The binder, a nanobody, covered a largely helical surface of late blight resistance protein homolog R1A-3 from Coffea arabica, along with neighbouring loops that carry acidic side chains. Every structure and binding effect described here was a computational prediction, not a measurement.

Target sequence: MEGQRWELMEGGFPKLRVLTLTYFKVVEWTETDPDSDDYFLCLQQLNLDSTRILKMMPSCLGRISTLETIEIDHCGDRVKSLVREIEEAQKNYGNVNLEIIID

Starting binder: QVQLVESGGGLVQAGGSLRLSCAASGSIYRIFNSGWYRQAPGKQRELVATIFSDGSTDYADSVKGRFTISRDNAKNTVYLQMNSLKPEDTAVYYCRHVIFTRRPYRPYWGQGTQVTVSS

Folding the sequences together gives this model.
Amino acid sequence: MEGQRWELMEGGFPKLRVLTLTYFKVVEWTETDPDSDDYFLCLQQLNLDSTRILKMMPSCLGRISTLETIEIDHCGDRVKSLVREIEEAQKNYGNVNLEIIID
Amino acid sequence: QVQLVESGGGLVQAGGSLRLSCAASGSIYRIFNSGWYRQAPGKQRELVATIFSDGSTDYADSVKGRFTISRDNAKNTVYLQMNSLKPEDTAVYYCRHVIFTRRPYRPYWGQGTQVTVSS
Repeated sequence: MEGQRWELMEGGFPKLRVLTLTYFKVVEWTETDPDSDDYFLCLQQLNLDSTRILKMMPSCLGRISTLETIEIDHCGDRVKSLVREIEEAQKNYGNVNLEIIID
Repeated sequence: QVQLVESGGGLVQAGGSLRLSCAASGSIYRIFNSGWYRQAPGKQRELVATIFSDGSTDYADSVKGRFTISRDNAKNTVYLQMNSLKPEDTAVYYCRHVIFTRRPYRPYWGQGTQVTVSS
């Protein structure tokens, strides 16, 4: 298995509102500076479809105040657990309107 | 202000066991998930085991049935029980905690502990 890593760069995707990852072959999805908030500044919706090998998601997803929906479909229990943790972090950070859709 | 302290590494013969510990200290509101990674010389770092906030676990295929991850929330400590050790398990083992402090979902890494399995 190729151990694919994607490191989110500061300032990346500043106008992106919807991110859809289908058959995402990355194992470790991280960020360069976990203390920075300069990631996905306008992101409202994250969709993960058939993304089963992902073991790590960027910590900034727990802090993005614009995020309204995370939808996962056919991603398995590991991704489900990661998304549930992000939901809890977002609620404690003040984003009580985040909706999680698990298909 | 968060510090991770790993312990339990060392030299062991093939077939033996070791238990790794990683305690998180500092101003910690909550630990969301914890995990163990390893890196052998000349190889990429790989995820070994994760324990999530809901208590569910996930393991690399190469260690399933031999390694067990567990935690003690009162001590902010994650453990890796490594049984039936093989020379291929030789690596530096790193712990990782994703922690709520001032930041609600931030990873922290330990400095690593060497595990050497002799044949």

Numbering runs sequentially along each chain, without an antibody scheme. Initially, the binder's CDR1 and CDR2 met the target's helix spanning R78 to Y93, CDR3 reached across to P34, D35, D37, S59 and R63, and the framework rested on K55 and M56. The starting design was the first lead, and all changes were made to the binder.

## Trial 1

Changing F to V at position 32, S to T at position 53 and Y to K at position 105 was predicted to fall far short of the current lead. No reliable pose emerged. All three original residues had touched the target's E85, with S53 and Y105 donating hydrogen bonds, so disturbing them together may have undermined that site.

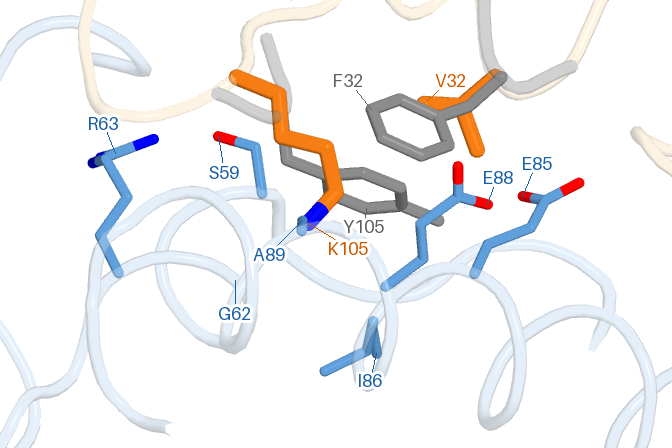
Positions 32 (F to V) and 105 (Y to K) overlaid on the earlier pose near target S59, E85 and A89, with old side chains gray, new ones orange and target residues blue. Dashes in these pictures mark polar contacts in a single prediction; a bond that most other predictions lack is treated as absent in the text.

## Trial 2

With F to A at position 100, Y to Q at position 105 and P to Y at position 107, predicted engagement waned sharply. These CDR3 residues had packed against the target's N92, I86 and P34, among others. Removing two aromatic rings plausibly cost packing, but the model could not place the variant with confidence.

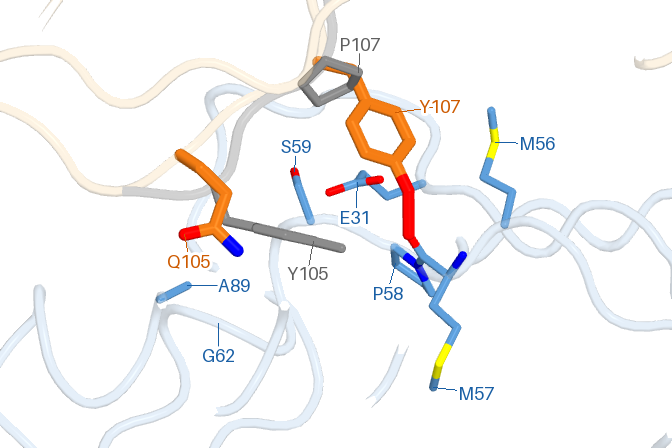
Positions 105 (Y to Q) and 107 (P to Y) near target M56, S59 and A89.

## Trial 3

F to Y at position 52 with P to Y at position 107 likely disfavored complex formation strongly, and gave no dependable pose. The binder's F52 had lain against target R78, S81 and L82, where an added hydroxyl might not fit. Replacing proline could also have loosened CDR3 beside target P34.

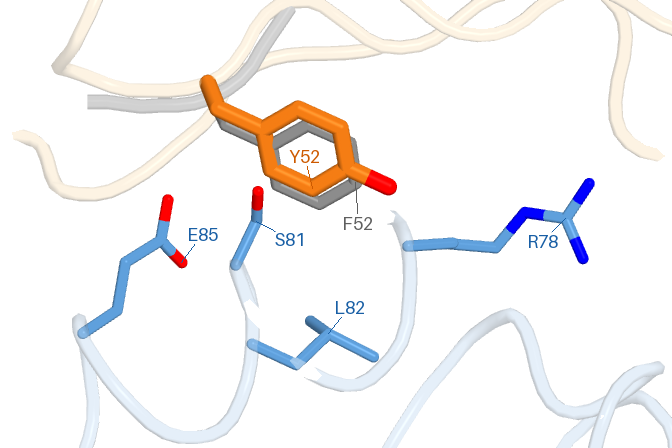
Position 52 (F to Y) overlaid on the earlier pose near target R78, S81 and L82.

## Trial 4

P to G at position 104 with Y to L at position 105 seemed to help predicted binding, and both changes were carried forward. Glycine gave up proline's packing, only grazing the target's R63 and Y93. Leucine lost tyrosine's contacts with target E85 and I86, but kept S59 and A89 and made a backbone hydrogen bond to R63. A more flexible loop with a smaller hydrophobic residue may have settled more comfortably.

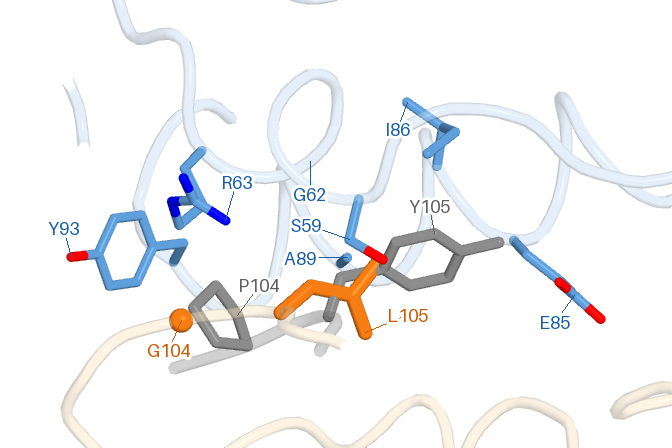
Positions 104 (P to G) and 105 (Y to L) near target S59, R63, A89 and Y93.

## Trial 5

With F to L at position 32, F to I at position 100 and R to Y at position 103, the complex was predicted to be tighter, making this the current lead. The binder's L32 still packed on target E85 and E88, while I100 kept N92 and exchanged Y93 for A89. Tyrosine surrendered arginine's salt bridge to target D35, but the binder's R30, N33 and F52 regained helix packing lost in trial 4. The aliphatic replacements perhaps let the helix sit more snugly.

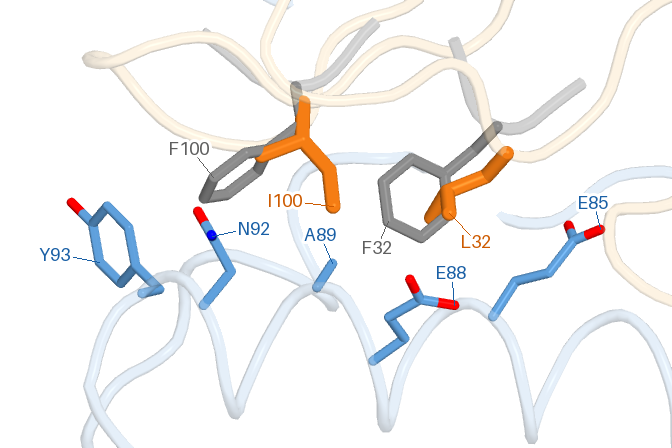
Positions 32 (F to L) and 100 (F to I) near target E85, E88, A89 and N92.

## Trial 6

D to Y at position 54, G to D at position 104 and R to G at position 106 greatly weakened the predicted interaction, leaving no credible pose. The changes removed side chains that had hydrogen-bonded to target S81 and paired with target D35. They also put a negative charge near that acidic loop, probably an unfavorable match.

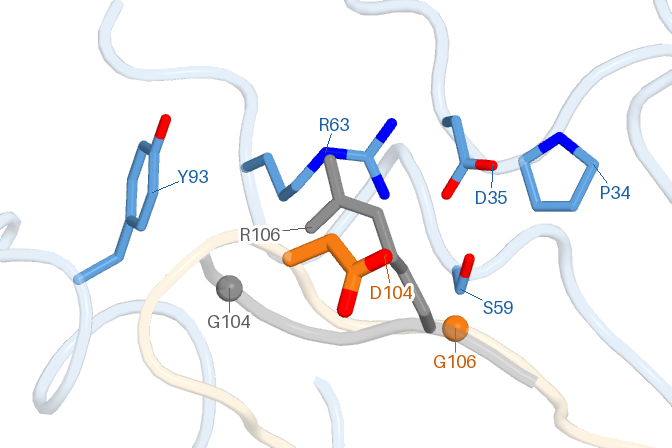
Positions 104 (G to D) and 106 (R to G) overlaid on the earlier pose near target P34, D35 and R63.

## Trial 7

Given F to Y at position 52 and D to G at position 54, the binder greatly underperformed the current lead in prediction. Tyrosine left the target's R78, S81 and L82 and merely brushed K55, while glycine lost aspartate's hydrogen bond to S81. CDR2 appeared to have lost its hold on the helix.

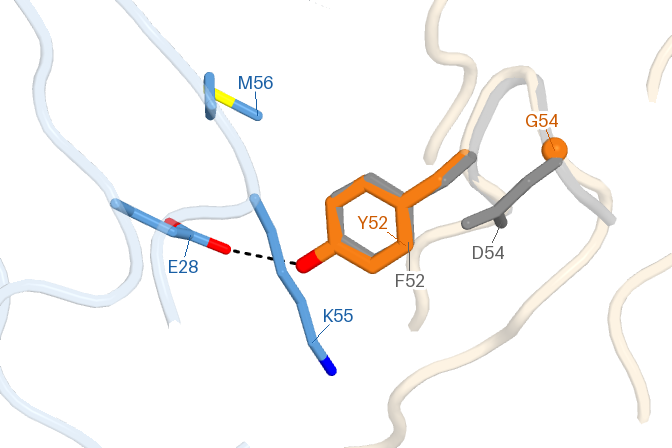
Positions 52 (F to Y) and 54 (D to G), with the old binder overlaid on the new pose, near target E28, K55 and M56.

## Trial 8

After N to I at position 33, D to Q at position 58 and G to D at position 104, modelled engagement dropped steeply and the pose was uncertain. Isoleucine could not reproduce asparagine's hydrogen bond to target E85, nor glutamine aspartate's salt bridge to target R78. Aspartate at binder position 104 again accompanied a large loss.

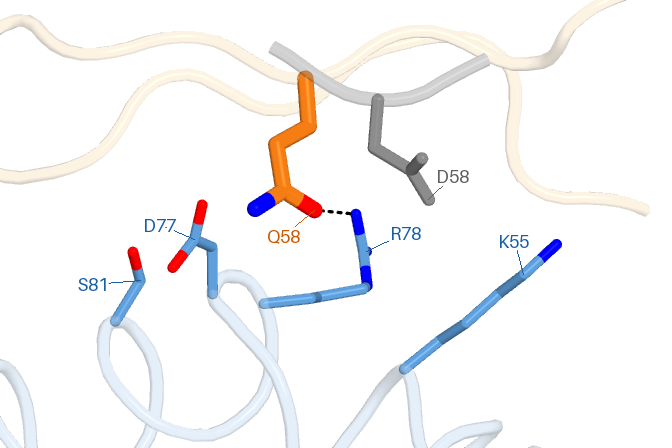
Position 58 (D to Q) near target K55, R78 and S81.

## Trial 9

S to D at position 53 with I to L at position 100 was predicted to disfavor the complex heavily. Leucine kept isoleucine's packing on target A89 and N92. Aspartate, however, lost serine's hydrogen bonds to target E85 and lay close to E88, making charge repulsion the likelier explanation.

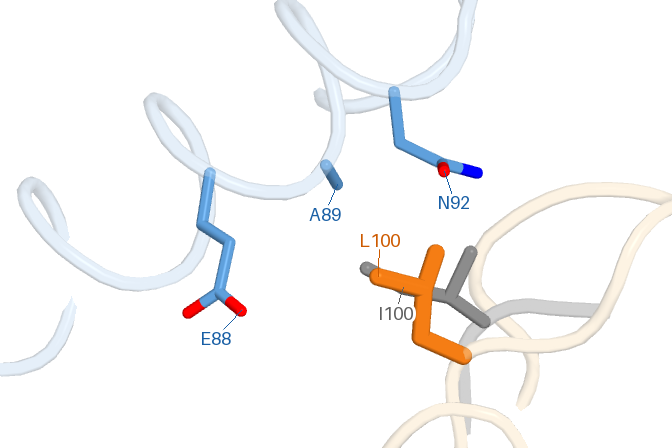
Position 100 (I to L) near target E88, A89 and N92.

## Trial 10

L to N at position 32 with G to W at position 104 seemed to hurt predicted binding. Asparagine hydrogen-bonded to the backbone of target E85 but lost leucine's packing on E88. Tryptophan reached much further than glycine, contacting target P34 through D37. Covering acidic groups without a compensating charge may have offset the extra contact.

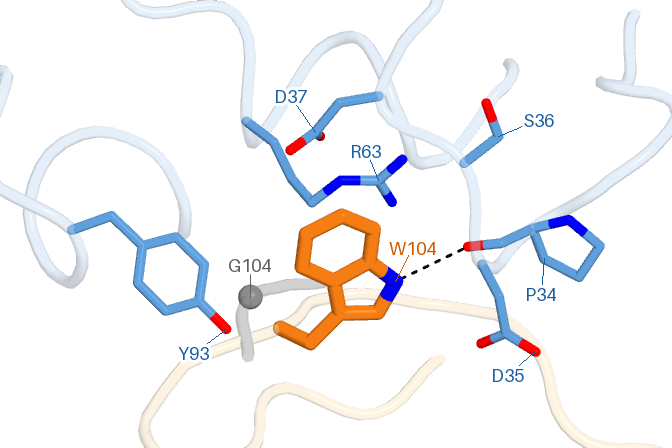
Position 104 (G to W) near target P34, D35, D37 and R63.

## Trial 11

The complex bearing S to W at position 53, L to W at position 105 and R to Y at position 106 was likely far looser, with no trustworthy pose. Large rings replaced a serine bonded to target E85, a leucine against A89 and an arginine paired with D35. Crowding and lost polar contacts could both have contributed.

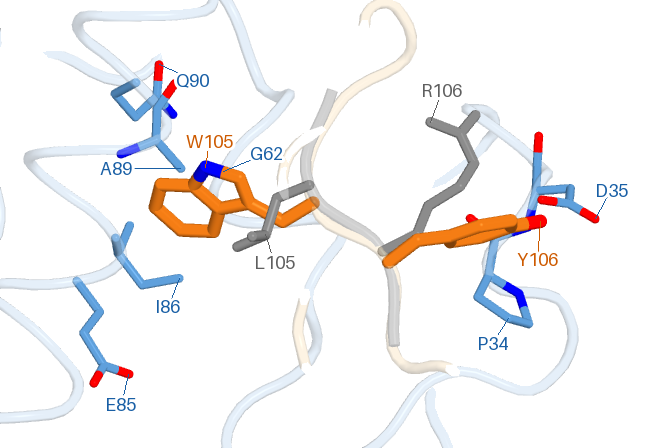
Positions 105 (L to W) and 106 (R to Y) overlaid on the earlier pose near target D35, I86 and A89.

## Trial 12

S to N at position 53 with D to N at position 54 markedly weakened the computed interaction, and no clear pose was found. The original pair had hydrogen-bonded to target E85 and S81. Asparagine can also form such bonds, so the loss suggested that exact geometry or charge mattered here.

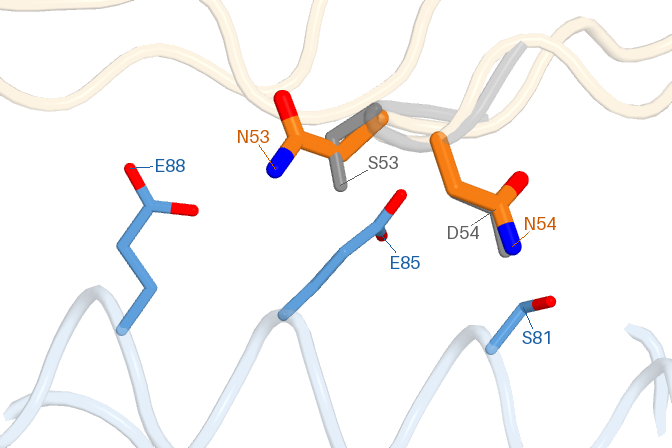
Positions 53 (S to N) and 54 (D to N) overlaid on the earlier pose near target S81 and E85.

## Trial 13

With F to G at position 52, I to Y at position 100 and L to P at position 105, the binder was predicted to trail the current lead badly. It could not be placed reliably. Glycine removed the ring against target L82, and tyrosine added bulk beside A89. Proline, lacking an amide hydrogen, may have disrupted leucine's backbone bonding to target S59 and R63.

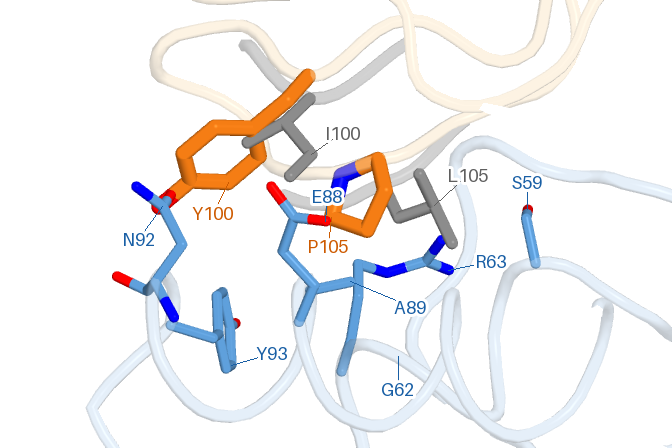
Positions 100 (I to Y) and 105 (L to P) overlaid on the earlier pose near target S59, R63, A89 and N92.

## Trial 14

With R to V at position 96 and R to I at position 106, predicted engagement fell considerably. Valine lost arginine's packing on target M56, and isoleucine lost the salt bridge to D35. The binder shifted, separating its N33 from target E85 and its Y37 from M56. The long arginines may have held its orientation.

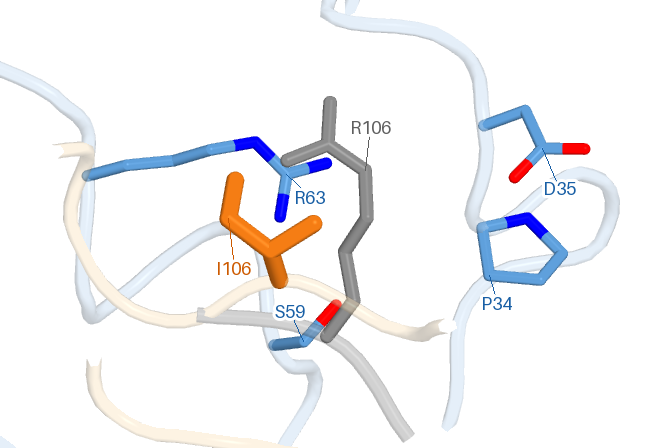
Position 106 (R to I) near target P34, D35 and R63.

## Trial 15

Y to F at position 29 with L to F at position 105 likely worked strongly against complex formation. Binder position 29 only skimmed target N92 in either form. The binder's F105 kept leucine's packing on target S59 and A89 and added G62 and Y93, so the contacts did not explain the loss.

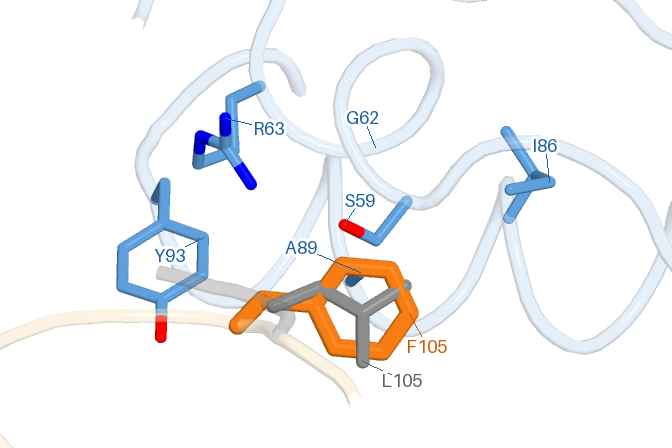
Position 105 (L to F) near target S59, G62, A89 and Y93.

## Trial 16

D to Y at position 58 with G to W at position 104 seemed to hurt modelled binding severely. Tyrosine still packed on target R78 but forfeited the salt bridge, a plausible cost. Tryptophan again spread over the target's acidic loop without improving the design.

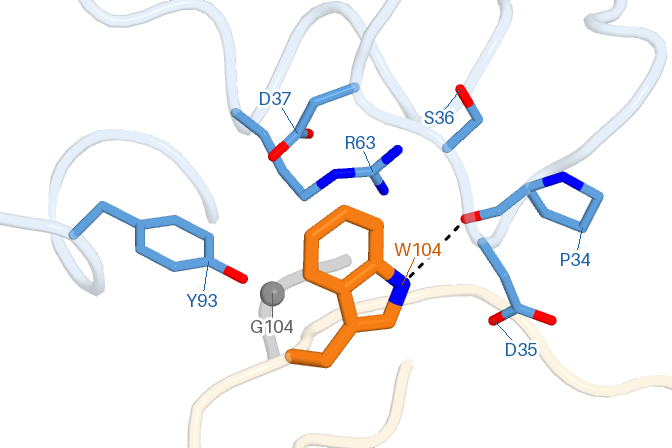
Position 104 (G to W) near target D35, S36, D37 and R63.

## Trial 17

With V to L at position 98 and G to R at position 104, the complex was likely tighter, and this became the current lead. Leucine lightly touched target S59 and E85, where valine had made no lasting contact. Arginine formed a salt bridge with target D37 and hydrogen-bonded to the backbone of D35, while CDR3 gained backbone bonds to Y93. Despite the nearby target R63, positive charge apparently suited this loop, consistent with the poorer aspartate and tryptophan variants.

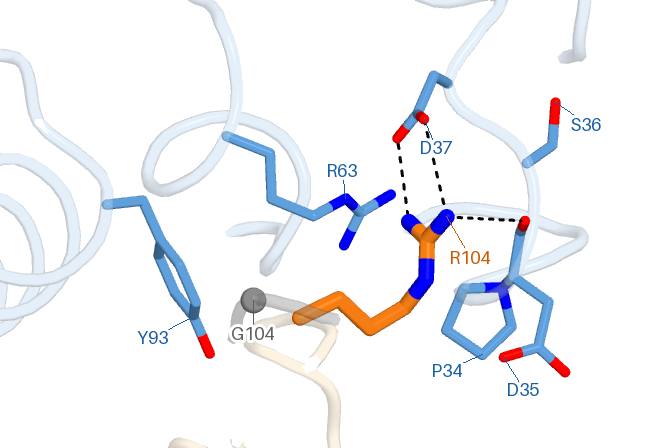
Position 104 (G to R) near target D35, D37, R63 and Y93.

## Trial 18

R to Y at position 30, N to R at position 33 and D to N at position 54 weakened the predicted interaction substantially. The binder gained a salt bridge to target E85 through R33, but lost the one to E88 and the D54 hydrogen bond to S81. Its F52 also left target R78 and L82, suggesting that the long arginine or the altered CDR2 disturbed the fit.

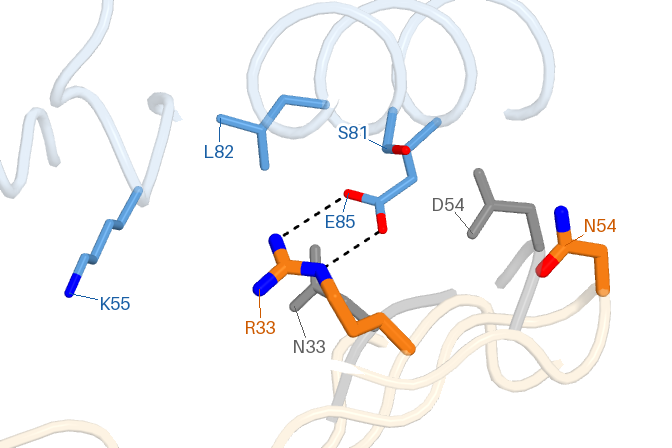
Positions 33 (N to R) and 54 (D to N) near target S81, L82 and E85.

## Trial 19

Given L to G at position 98 and I to F at position 100, the binder was predicted to do far worse than the current lead, and its pose was unresolved. Isoleucine had packed on target A89, N92 and Y93. Phenylalanine had been accommodated there in earlier leads, so the loss may have reflected the remodelled loop or glycine's flexibility.

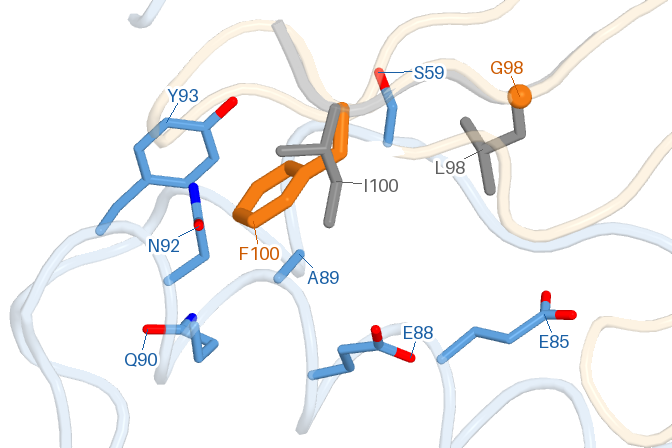
Positions 98 (L to G) and 100 (I to F) overlaid on the earlier pose near target E85, A89, N92 and Y93.

## Final design and target preferences

The best design came from trial 17 and combined its changes with those of trials 4 and 5. It had a confidently modelled interface and was predicted to bind far better than the start.

Final binder: QVQLVESGGGLVQAGGSLRLSCAASGSIYRILNSGWYRQAPGKQRELVATIFSDGSTDYADSVKGRFTISRDNAKNTVYLQMNSLKPEDTAVYYCRHLIITRYRLRPYWGQGTQVTVSS

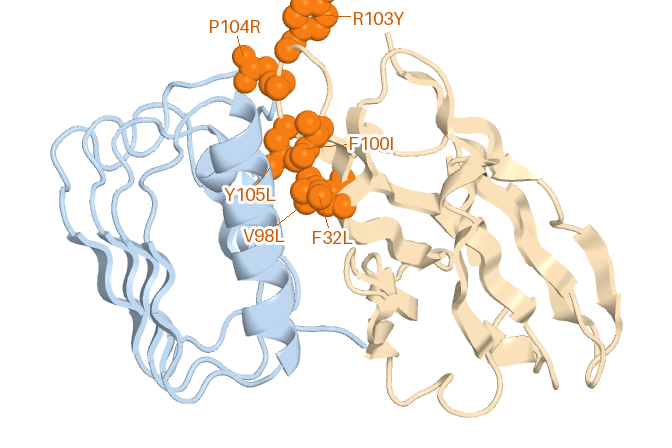
The final complex, with the target pale blue, the binder pale orange and side chains differing from the start as orange spheres.

Because every trial combined changes, individual preferences remained inferences. Along the target's helix, the predictions favored keeping binder N33 and S53 as compact hydrogen-bond donors to E85, F52 against L82, and D54 bonded to S81. They also favored complementary charges, with binder R30 at target E88 and binder D58 at target K55 and R78. Binder Y37 and R96 supplied packing on target M56.

Medium-sized aliphatic residues were favored at binder positions 32, 98, 100 and 105, on or beside the target surface spanning S59 and E85 to Y93. The acidic loop was best met by binder arginines at positions 104 and 106, pairing with target D37 and D35. The predictions argued against acids at binder positions 53 and 104, tryptophan at 104, a return to aromatic bulk at 105, and replacements within binder positions 52 to 54. Additional contacts alone did not ensure better predicted binding.